User: The target is the abasic site processing protein from Asticcacaulis.

Target sequence: MWDAKTITVLAKNREGLVVDIEMHWGLIPATYTGFVESWEASTVNARLETVADLPSFQNAWTLKRRVIIPVETYVQKVSTGLNVFGGKPVAKKVAITRADGKPFGVAGIYDHAKTMDGPILSVASLTRHPGPRMAKVHDREPVVVDFENWRAWLDGSDEVDLSTPWADDAFELKPAR

Starting minibinder: QLSAEFFRFNGLSDAQVAELERLYRRGRYRDYERLAQELLDLEDAEDADEPEFREVDPRRARRRRLGDEDDRR

Predicted complex (target, then binder):
Amino acid sequence: MWDAKTITVLAKNREGLVVDIEMHWGLIPATYTGFVESWEASTVNARLETVADLPSFQNAWTLKRRVIIPVETYVQKVSTGLNVFGGKPVAKKVAITRADGKPFGVAGIYDHAKTMDGPILSVASLTRHPGPRMAKVHDREPVVVDFENWRAWLDGSDEVDLSTPWADDAFELKPAR
Amino acid sequence: QLSAEFFRFNGLSDAQVAELERLYRRGRYRDYERLAQELLDLEDAEDADEPEFREVDPRRARRRRLGDEDDRR
Repeated sequence: MWDAKTITVLAKNREGLVVDIEMHWGLIPATYTGFVESWEASTVNARLETVADLPSFQNAWTLKRRVIIPVETYVQKVSTGLNVFGGKPVAKKVAITRADGKPFGVAGIYDHAKTMDGPILSVASLTRHPGPRMAKVHDREPVVVDFENWRAWLDGSDEVDLSTPWADDAFELKPAR
Repeated sequence: QLSAEFFRFNGLSDAQVAELERLYRRGRYRDYERLAQELLDLEDAEDADEPEFREVDPRRARRRRLGDEDDRR
């Protein structure tokens, strides 16, 4: 079974209203015209440090096609460097939650492609170099946008600060299954 | 070789860490990896860079984030 994964995101519609939209997870750039299942690049994440310069993401970034992914738990597989049972690499799942237990928003970008399967909206989540506490566990962290800045981010503001990592006391890290 | 900090994060006891270090020191790398797999609940690393978002329904997430706010808007 071909299994295209979707996630529900917050995005601004043509009327300027913030709505929930299901998008294909794995950004397919507007310039792509093939079949969805033939899109082979890994585009579920976009690294904030390089997003403006990569062909897959450049259109979405430049046009400020932005989303907020509201989540309660962000689960990351962390590579261990081990290979077990015939040399297969293994990882550990780590759960990241907001310290007060409330949901948080991960910044993302989206694009609209006219594929051979028809028009599709697709999304990449933004990641960044981690802050000091996260760095002890993994070499990336999600780009988190505080709730009061969600509208400004979705409106294309240049004043939403993405350069500051999530404060060390704002989240919890736990092993996950 | 995994760090002591990683083992501590995962709640391994001093005895468990010592056994892992002993296996590694003696060159018993397959046994080290097997024990680490068992104790750390490790998974296939396929798509290891891809996150998993749990509870991404915006309406549910907005209500839980705001707690007591009315979502009638």

None of these binders has been made or assayed; all structures and binding effects are predictions.

Should Glu50Asp, Phe53Lys, Arg54Asn and Arg65Phe go into the binder together?

Expert: No; they are predicted to undermine binding, and the variant has no reliable pose. In the starting binder, Phe53 sits on a strand among the target's Ile7, Trp25, Ile69, Val71 and Tyr74, a hydrophobic pocket that probably suits lysine poorly. Binder Arg54 pairs its backbone with target Glu72 and Thr73, while Glu50 touches target Val44 and Arg65 meets target Phe147 and Trp150. Any of the substitutions could contribute.

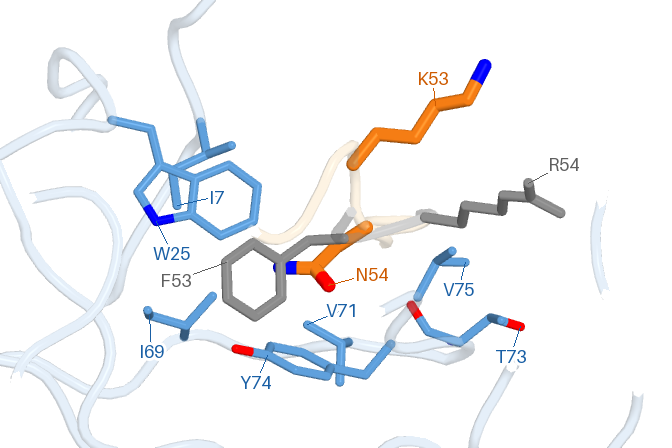
Arg54Asn and Phe53Lys near target Trp25, Thr73 and Tyr74, with old side chains gray, new ones orange and target residues blue. Dashes in these pictures mark polar contacts in a single prediction; a bond that most other predictions lack is treated as absent in the text.

User: Is the variant with Phe6Leu alone predicted to bind less well than the parent sequence?

Expert: Yes, weaker binding is predicted. Phe6, in the binder's first helix, rests against target Lys92, and with leucine the model cannot place the binder with confidence. The broad ring may provide packing that a smaller, branched side chain cannot.

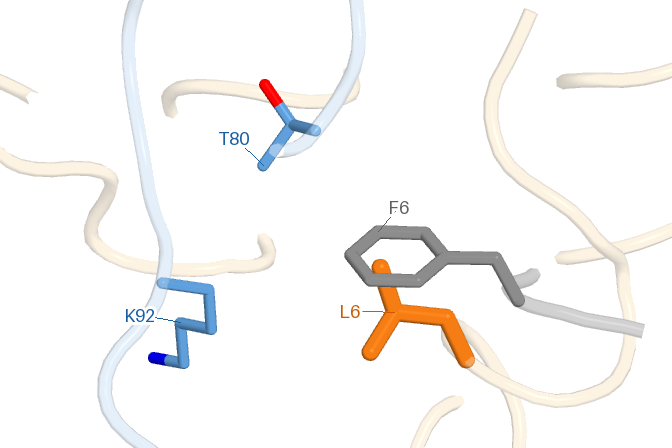
Phe6Leu beside target Thr80 and Lys92.

User: Are Leu2Phe, Glu33Gln, Ala48Glu and Arg64Asp worth it?

Expert: Probably not; binding is predicted to fall. In the parent sequence, Leu2 lies against target Thr80 and Leu82, Glu33 grazes the same loop, Ala48's backbone hydrogen-bonds to target Gln76, and Arg64 touches target Pro103. No dependable pose emerges for the variant, so the cause is unclear.

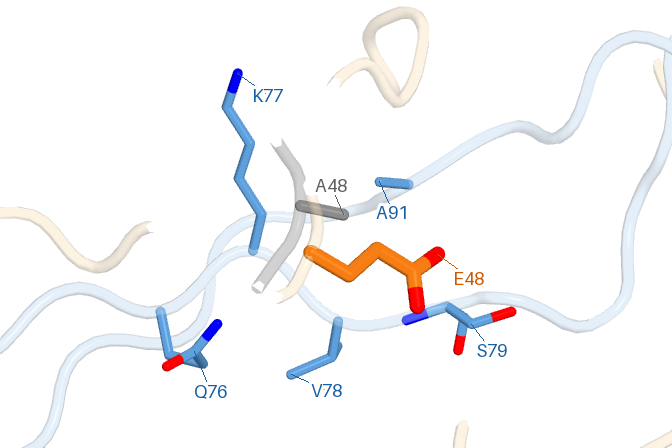
Ala48Glu near target Gln76 and Lys77.

User: Should Asn10Phe and Arg65Tyr go into affinity maturation?

Expert: Yes; they are predicted to boost binding, and both join the parent sequence. In the binder's first helix, Asn10 hardly reaches target Lys92 and Pro175, whereas phenylalanine packs against both. In the last helix, Tyr65 keeps arginine's contacts with target Phe147 and Trp150, adds Pro103, and removes a positive charge near target Arg98. Binder Val56 also gains backbone pairing with target Pro70. Both rings plausibly suit these nonpolar surfaces, though their contributions cannot be separated.

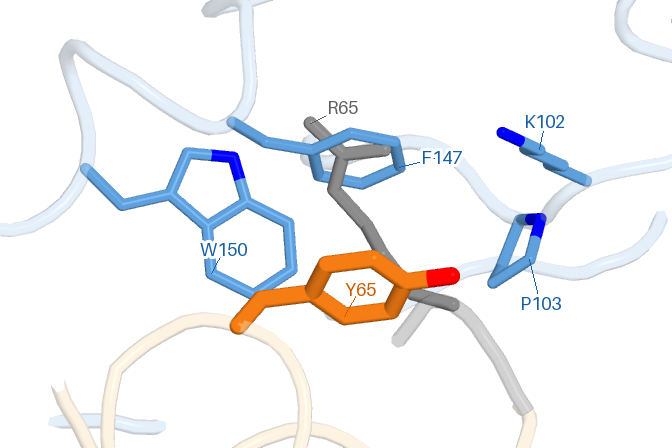
Arg65Tyr near target Pro103, Phe147 and Trp150, with the old binder laid onto the new pose.

User: Are Asp41Glu, Glu46Trp, Arg59Tyr and Tyr65Trp expected to weaken binding?

Expert: Yes, much weaker binding is expected, with no credible pose. Binder Asp41, Glu46 and Arg59 only skim target Lys92, Lys77 and Asp20, respectively, but Tyr65 is well seated. Tryptophan might crowd that site, or losing charges that complement the target at 46 and 59 might matter.

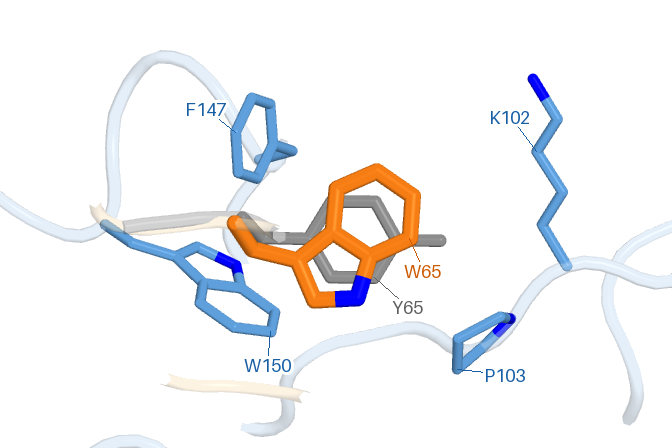
Tyr65Trp against target Pro103, Phe147 and Trp150.

User: I'm thinking about Ala36Leu with Val56Tyr. Worth it?

Expert: Not for binding; little change is predicted, so the parent sequence stays. Binder position 36, in the third helix, only brushes target Leu82 with either side chain. Tyr56, just past the binder's strand, keeps valine's backbone bond to target Pro70 and its packing on Pro70, Glu72 and Pro103, adding Val71. The extra bulk seems tolerated but unrewarded.

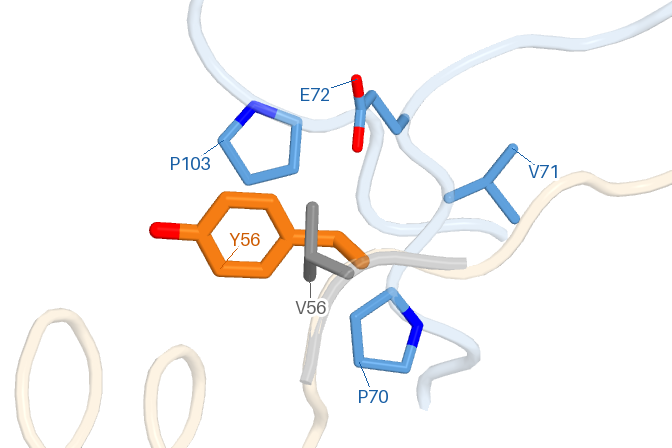
Val56Tyr beside target Pro70, Val71, Glu72 and Pro103.

User: Should Phe10Glu and Glu43Tyr go forward?

Expert: No; they lower predicted binding. Binder Glu10 forms a salt bridge with target Lys92 but gives up the ring's packing there and on Pro175. Loop residue Tyr43 keeps its backbone pairing with target Ala91 and touches Lys92 as well as Lys93, while binder Leu40 and Leu42 lose hold of Lys92. An exposed salt bridge may be a poor trade for those contacts.

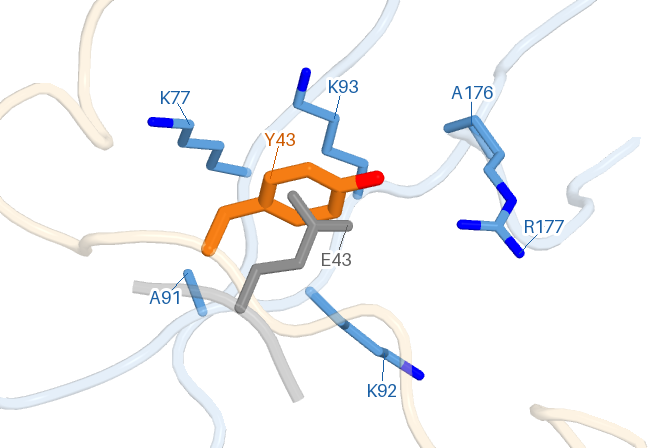
Glu43Tyr near target Ala91, Lys92 and Lys93.

User: Is the variant with Ala45Val and Glu52Ile expected to bind less well?

Expert: No; better binding is expected, and both are carried forward. Binder loop residue 45 keeps its backbone bond to target Pro89, while its packing moves from Pro89 and Val90 to Ala91. Ile52 still pairs with and packs against target Val75, and now reaches Lys77. Isoleucine favors strands and can cover the hydrocarbon part of a lysine, which may help. Binder Phe6 also settles against target Val78 and Val137.

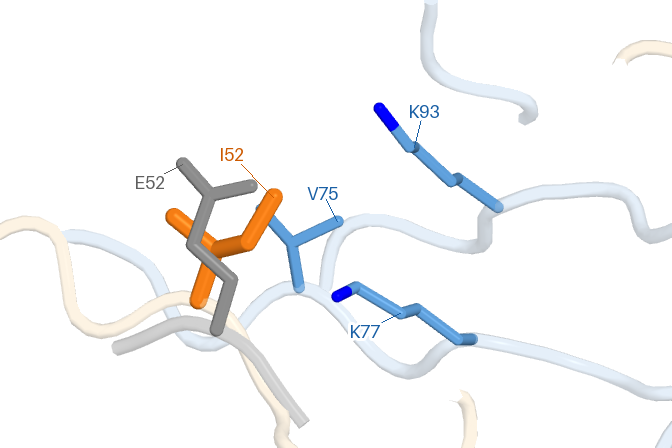
Glu52Ile beside target Val75, Lys77 and Lys93.

User: Is Glu33Val with Val56Ile worth trying?

Expert: Probably not; binding is predicted to fall sharply. Binder Glu33 packs against target Leu82, which valine scarcely reaches, while Ile56 retains valine's contacts. Binder Phe6 loses target Val78 and Val137, and Phe9 loses Val137 too. Valine is a poor helix former and might disturb the binder's helices from position 33, but that substitution is not isolated.

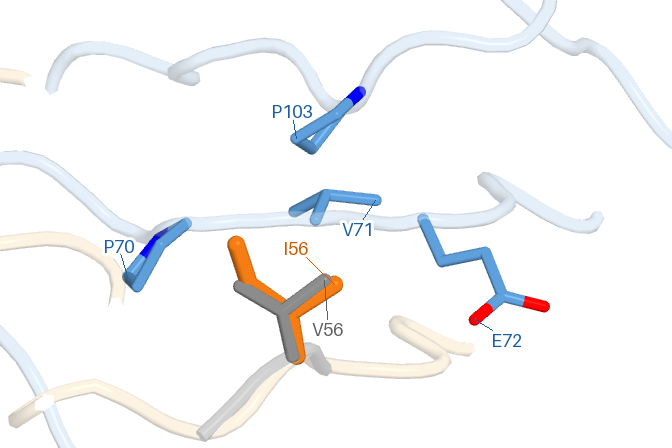
Val56Ile near target Pro70, Glu72 and Pro103.

User: Should Leu42Ala go into the next round?

Expert: Yes; it improves modelled binding and enters the parent sequence. In the binder's long loop, Leu42 touches target Leu82, Val90 and Lys92. Alanine keeps the last two and gains Ala91, while binder Ala36 takes up contact with Leu82. The smaller side chain probably lets the loop sit more snugly against the target.

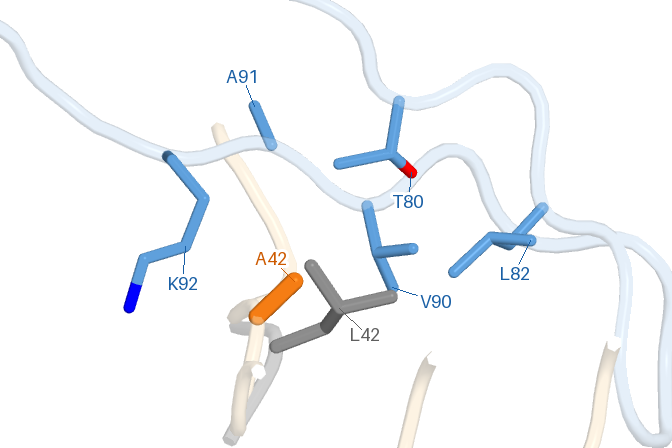
Leu42Ala among target Leu82, Val90, Ala91 and Lys92.

User: Would the Glu55Gln variant be predicted to bind less well?

Expert: No, comparable binding is expected, and the parent sequence keeps glutamate. Both versions of this binder strand residue hydrogen-bond to the backbone of target Thr8. Glutamine, which can also donate hydrogen bonds, adds one to target Pro70, but packing on Thr8 disappears, as do binder Val56's bond to Pro70 and Pro58's contact with target Asp20. These changes appear to cancel.

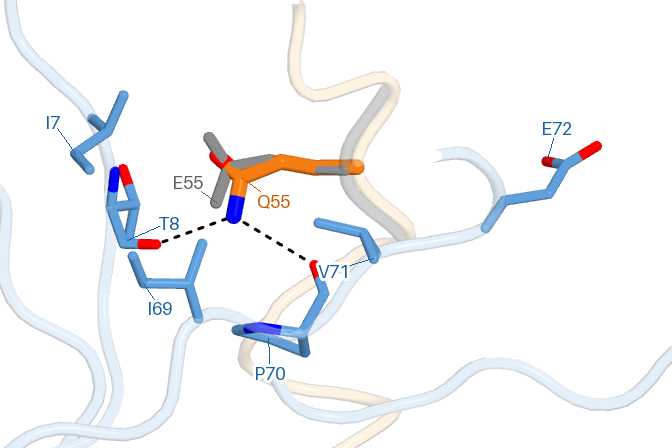
Glu55Gln near target Thr8 and Pro70.

User: And Ile52Glu together with Glu55Gln?

Expert: Probably not worth it; a steep drop in binding is predicted. Binder Gln55 makes the same hydrogen bonds as before and is about neutral alone, which points to Ile52Glu. Glutamate keeps the pairing with target Val75 but loses the packing on Lys77, as does binder Val45. Despite the nearby lysines, this position seems to prefer a hydrophobic side chain to an acid.

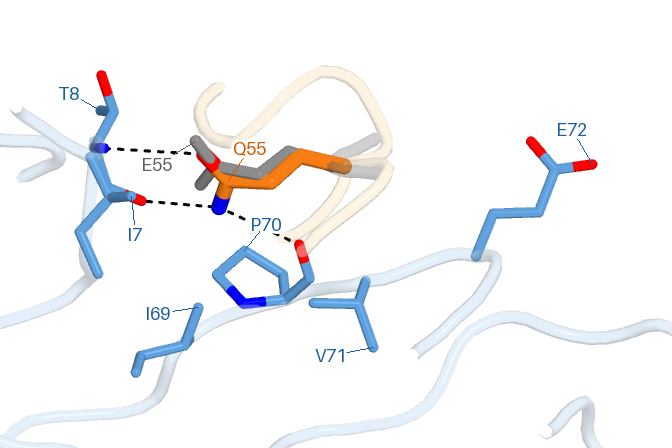
Glu55Gln beside target Ile7, Thr8 and Pro70.

User: Should Phe6Leu and Pro58Leu be included?

Expert: No; they badly undermine predicted binding and leave the pose uncertain. In the parent sequence, Phe6 covers target Val78 and Val137, and Pro58, early in the last helix, rests on target Thr8 and Asp20. Phe6Leu is already unfavorable alone in the starting binder; losing proline's rigidity could add to the cost.

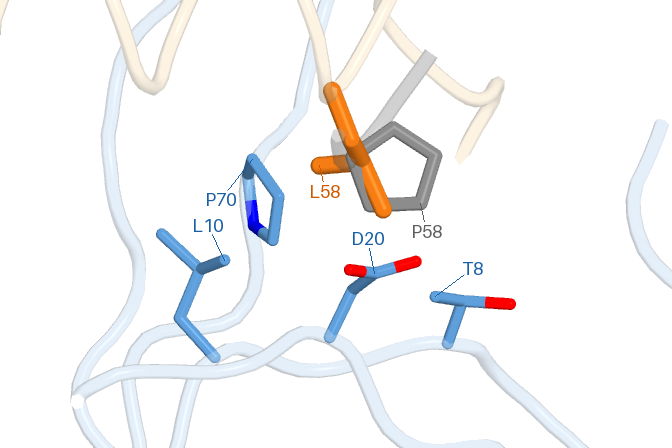
Pro58Leu near target Thr8 and Asp20.

User: Is weaker binding predicted for Ala42Leu with Glu50Asp?

Expert: Yes, far weaker binding is predicted. Binder Leu42 undoes a favorable substitution and loses target Ala91. In the same loop, Glu50 forms a salt bridge with target Lys5, packs on Trp25 and Val44, and hydrogen-bonds to Lys77 through its backbone. Aspartate loses all of this and merely grazes target Asn45, probably because it is one carbon shorter. Both substitutions may contribute.

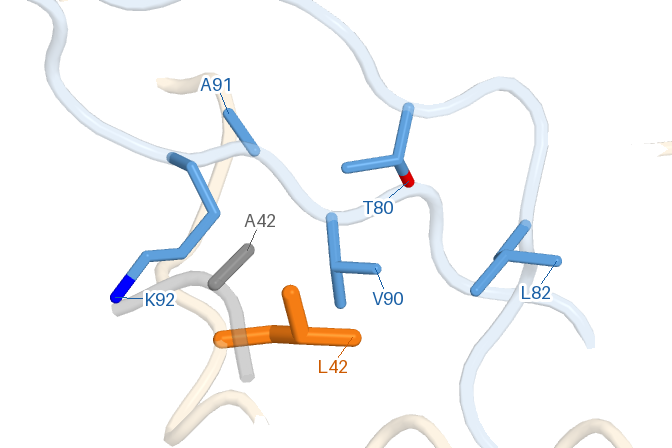
Ala42Leu near target Val90, Ala91 and Lys92.

User: I'm considering Glu5Asp, Asp41Gly, Asp44Gln and Val56Ile. Worth it?

Expert: Probably, yes. A gain in binding is predicted, and all four join the parent sequence. Binder Gln44 packs against target Lys88, which aspartate hardly touches. Otherwise little is added: Asp5 still meets target Lys136, position 41 stays marginal to target Lys92, and Ile56 keeps valine's contacts except target Val71. Glutamine's reach or glycine's flexibility might help, but the contacts do not settle it. The result does make Glu33Val the likelier cause of its earlier pairing's drop.

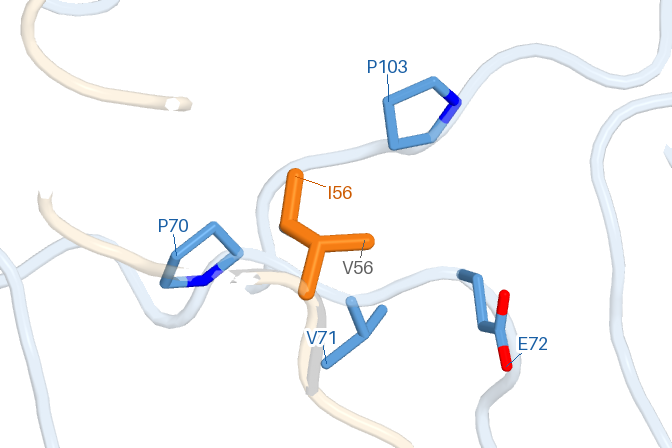
Val56Ile against target Pro70, Glu72 and Pro103.

User: Should Ser3Ala and Ala48Gly go in?

Expert: No; they are predicted to weaken binding greatly. Binder position 3 loses its faint contact with target Lys136, and position 48 stays at the fringe of target Lys77. However, binder Glu46 and Asp47 lose their backbone bonds to Lys77, and Asp47 loses its salt bridge to target Lys5. Glycine may loosen this part of the loop, though Ser3Ala could also matter.

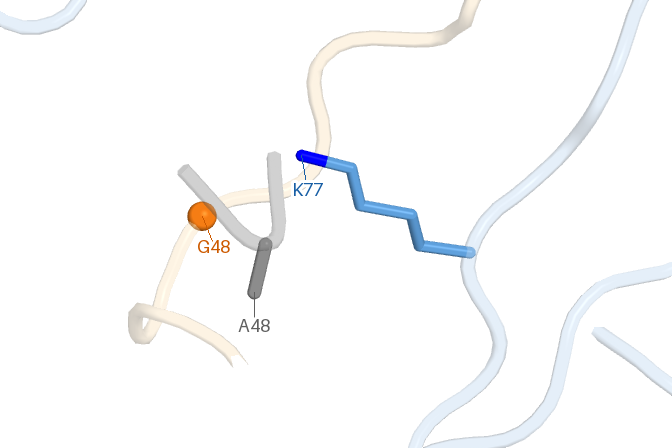
Ala48Gly beside target Lys77.

User: Would the variant with Phe6Leu and Ile56Leu be expected to bind less well?

Expert: Yes, much weaker binding is expected, so neither is kept. Binder Leu6 holds target Val137 but loses Val78, again suggesting that the ring matters. Leu56 keeps isoleucine's contacts, although neighboring Glu55 loses its hydrogen bond to target Thr8 and Pro58 slips off target Asp20, so it may share the cost.

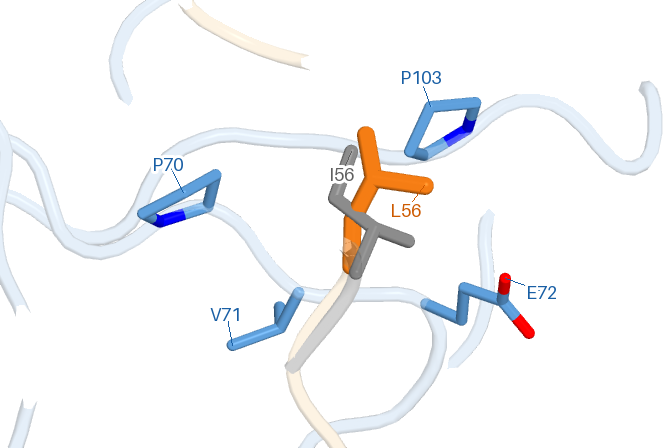
Ile56Leu near target Pro70, Glu72 and Pro103.

User: Which design comes out best, and what does this target want?

Expert: The best carries Glu5Asp, Asn10Phe, Asp41Gly, Leu42Ala, Asp44Gln, Ala45Val, Glu52Ile, Val56Ile and Arg65Tyr. It is predicted to bind far better than the starting binder, with a confidently modelled interface.

Its sequence: QLSADFFRFFGLSDAQVAELERLYRRGRYRDYERLAQELLGAEQVEDADEPIFREIDPRRARRRYLGDEDDRR

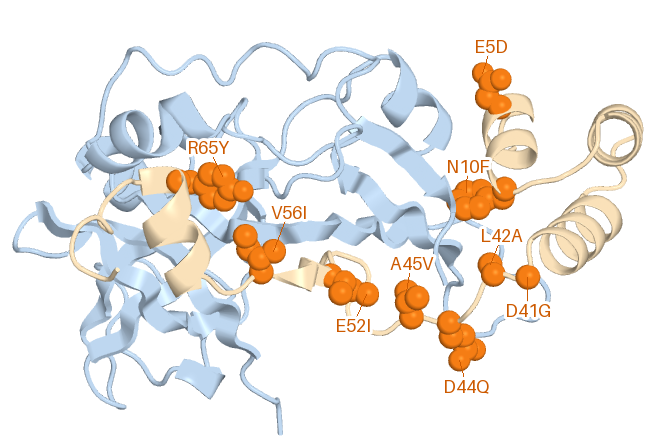
The whole final complex, target pale blue and binder pale orange, with side chains that differ from the start as orange spheres.

The predictions favor a binder strand at 52 to 54 paired with the target's Glu72 to Val75, with hydrophobic Ile52 over target Val75 and Lys77 and Phe53 in the pocket around target Trp25 and Tyr74. They favor aromatic rings on either side: binder Phe6, Phe9 and Phe10 across target Val78, Val137, Val94 and Pro175, and Tyr65 against target Pro103, Phe147 and Trp150. The binder's long loop does best with a small residue at 42 and with Asp47 and Glu50 reaching target Lys5, while 55 accepts glutamine and 56 tolerates several side chains.

They disfavor leucine at binder positions 6 and 42 and glutamate at 52. On evidence from combined substitutions only, they also argue against glutamate at 10, valine at 33, glycine at 48, aspartate at 50, lysine at 53 and tryptophan at 65.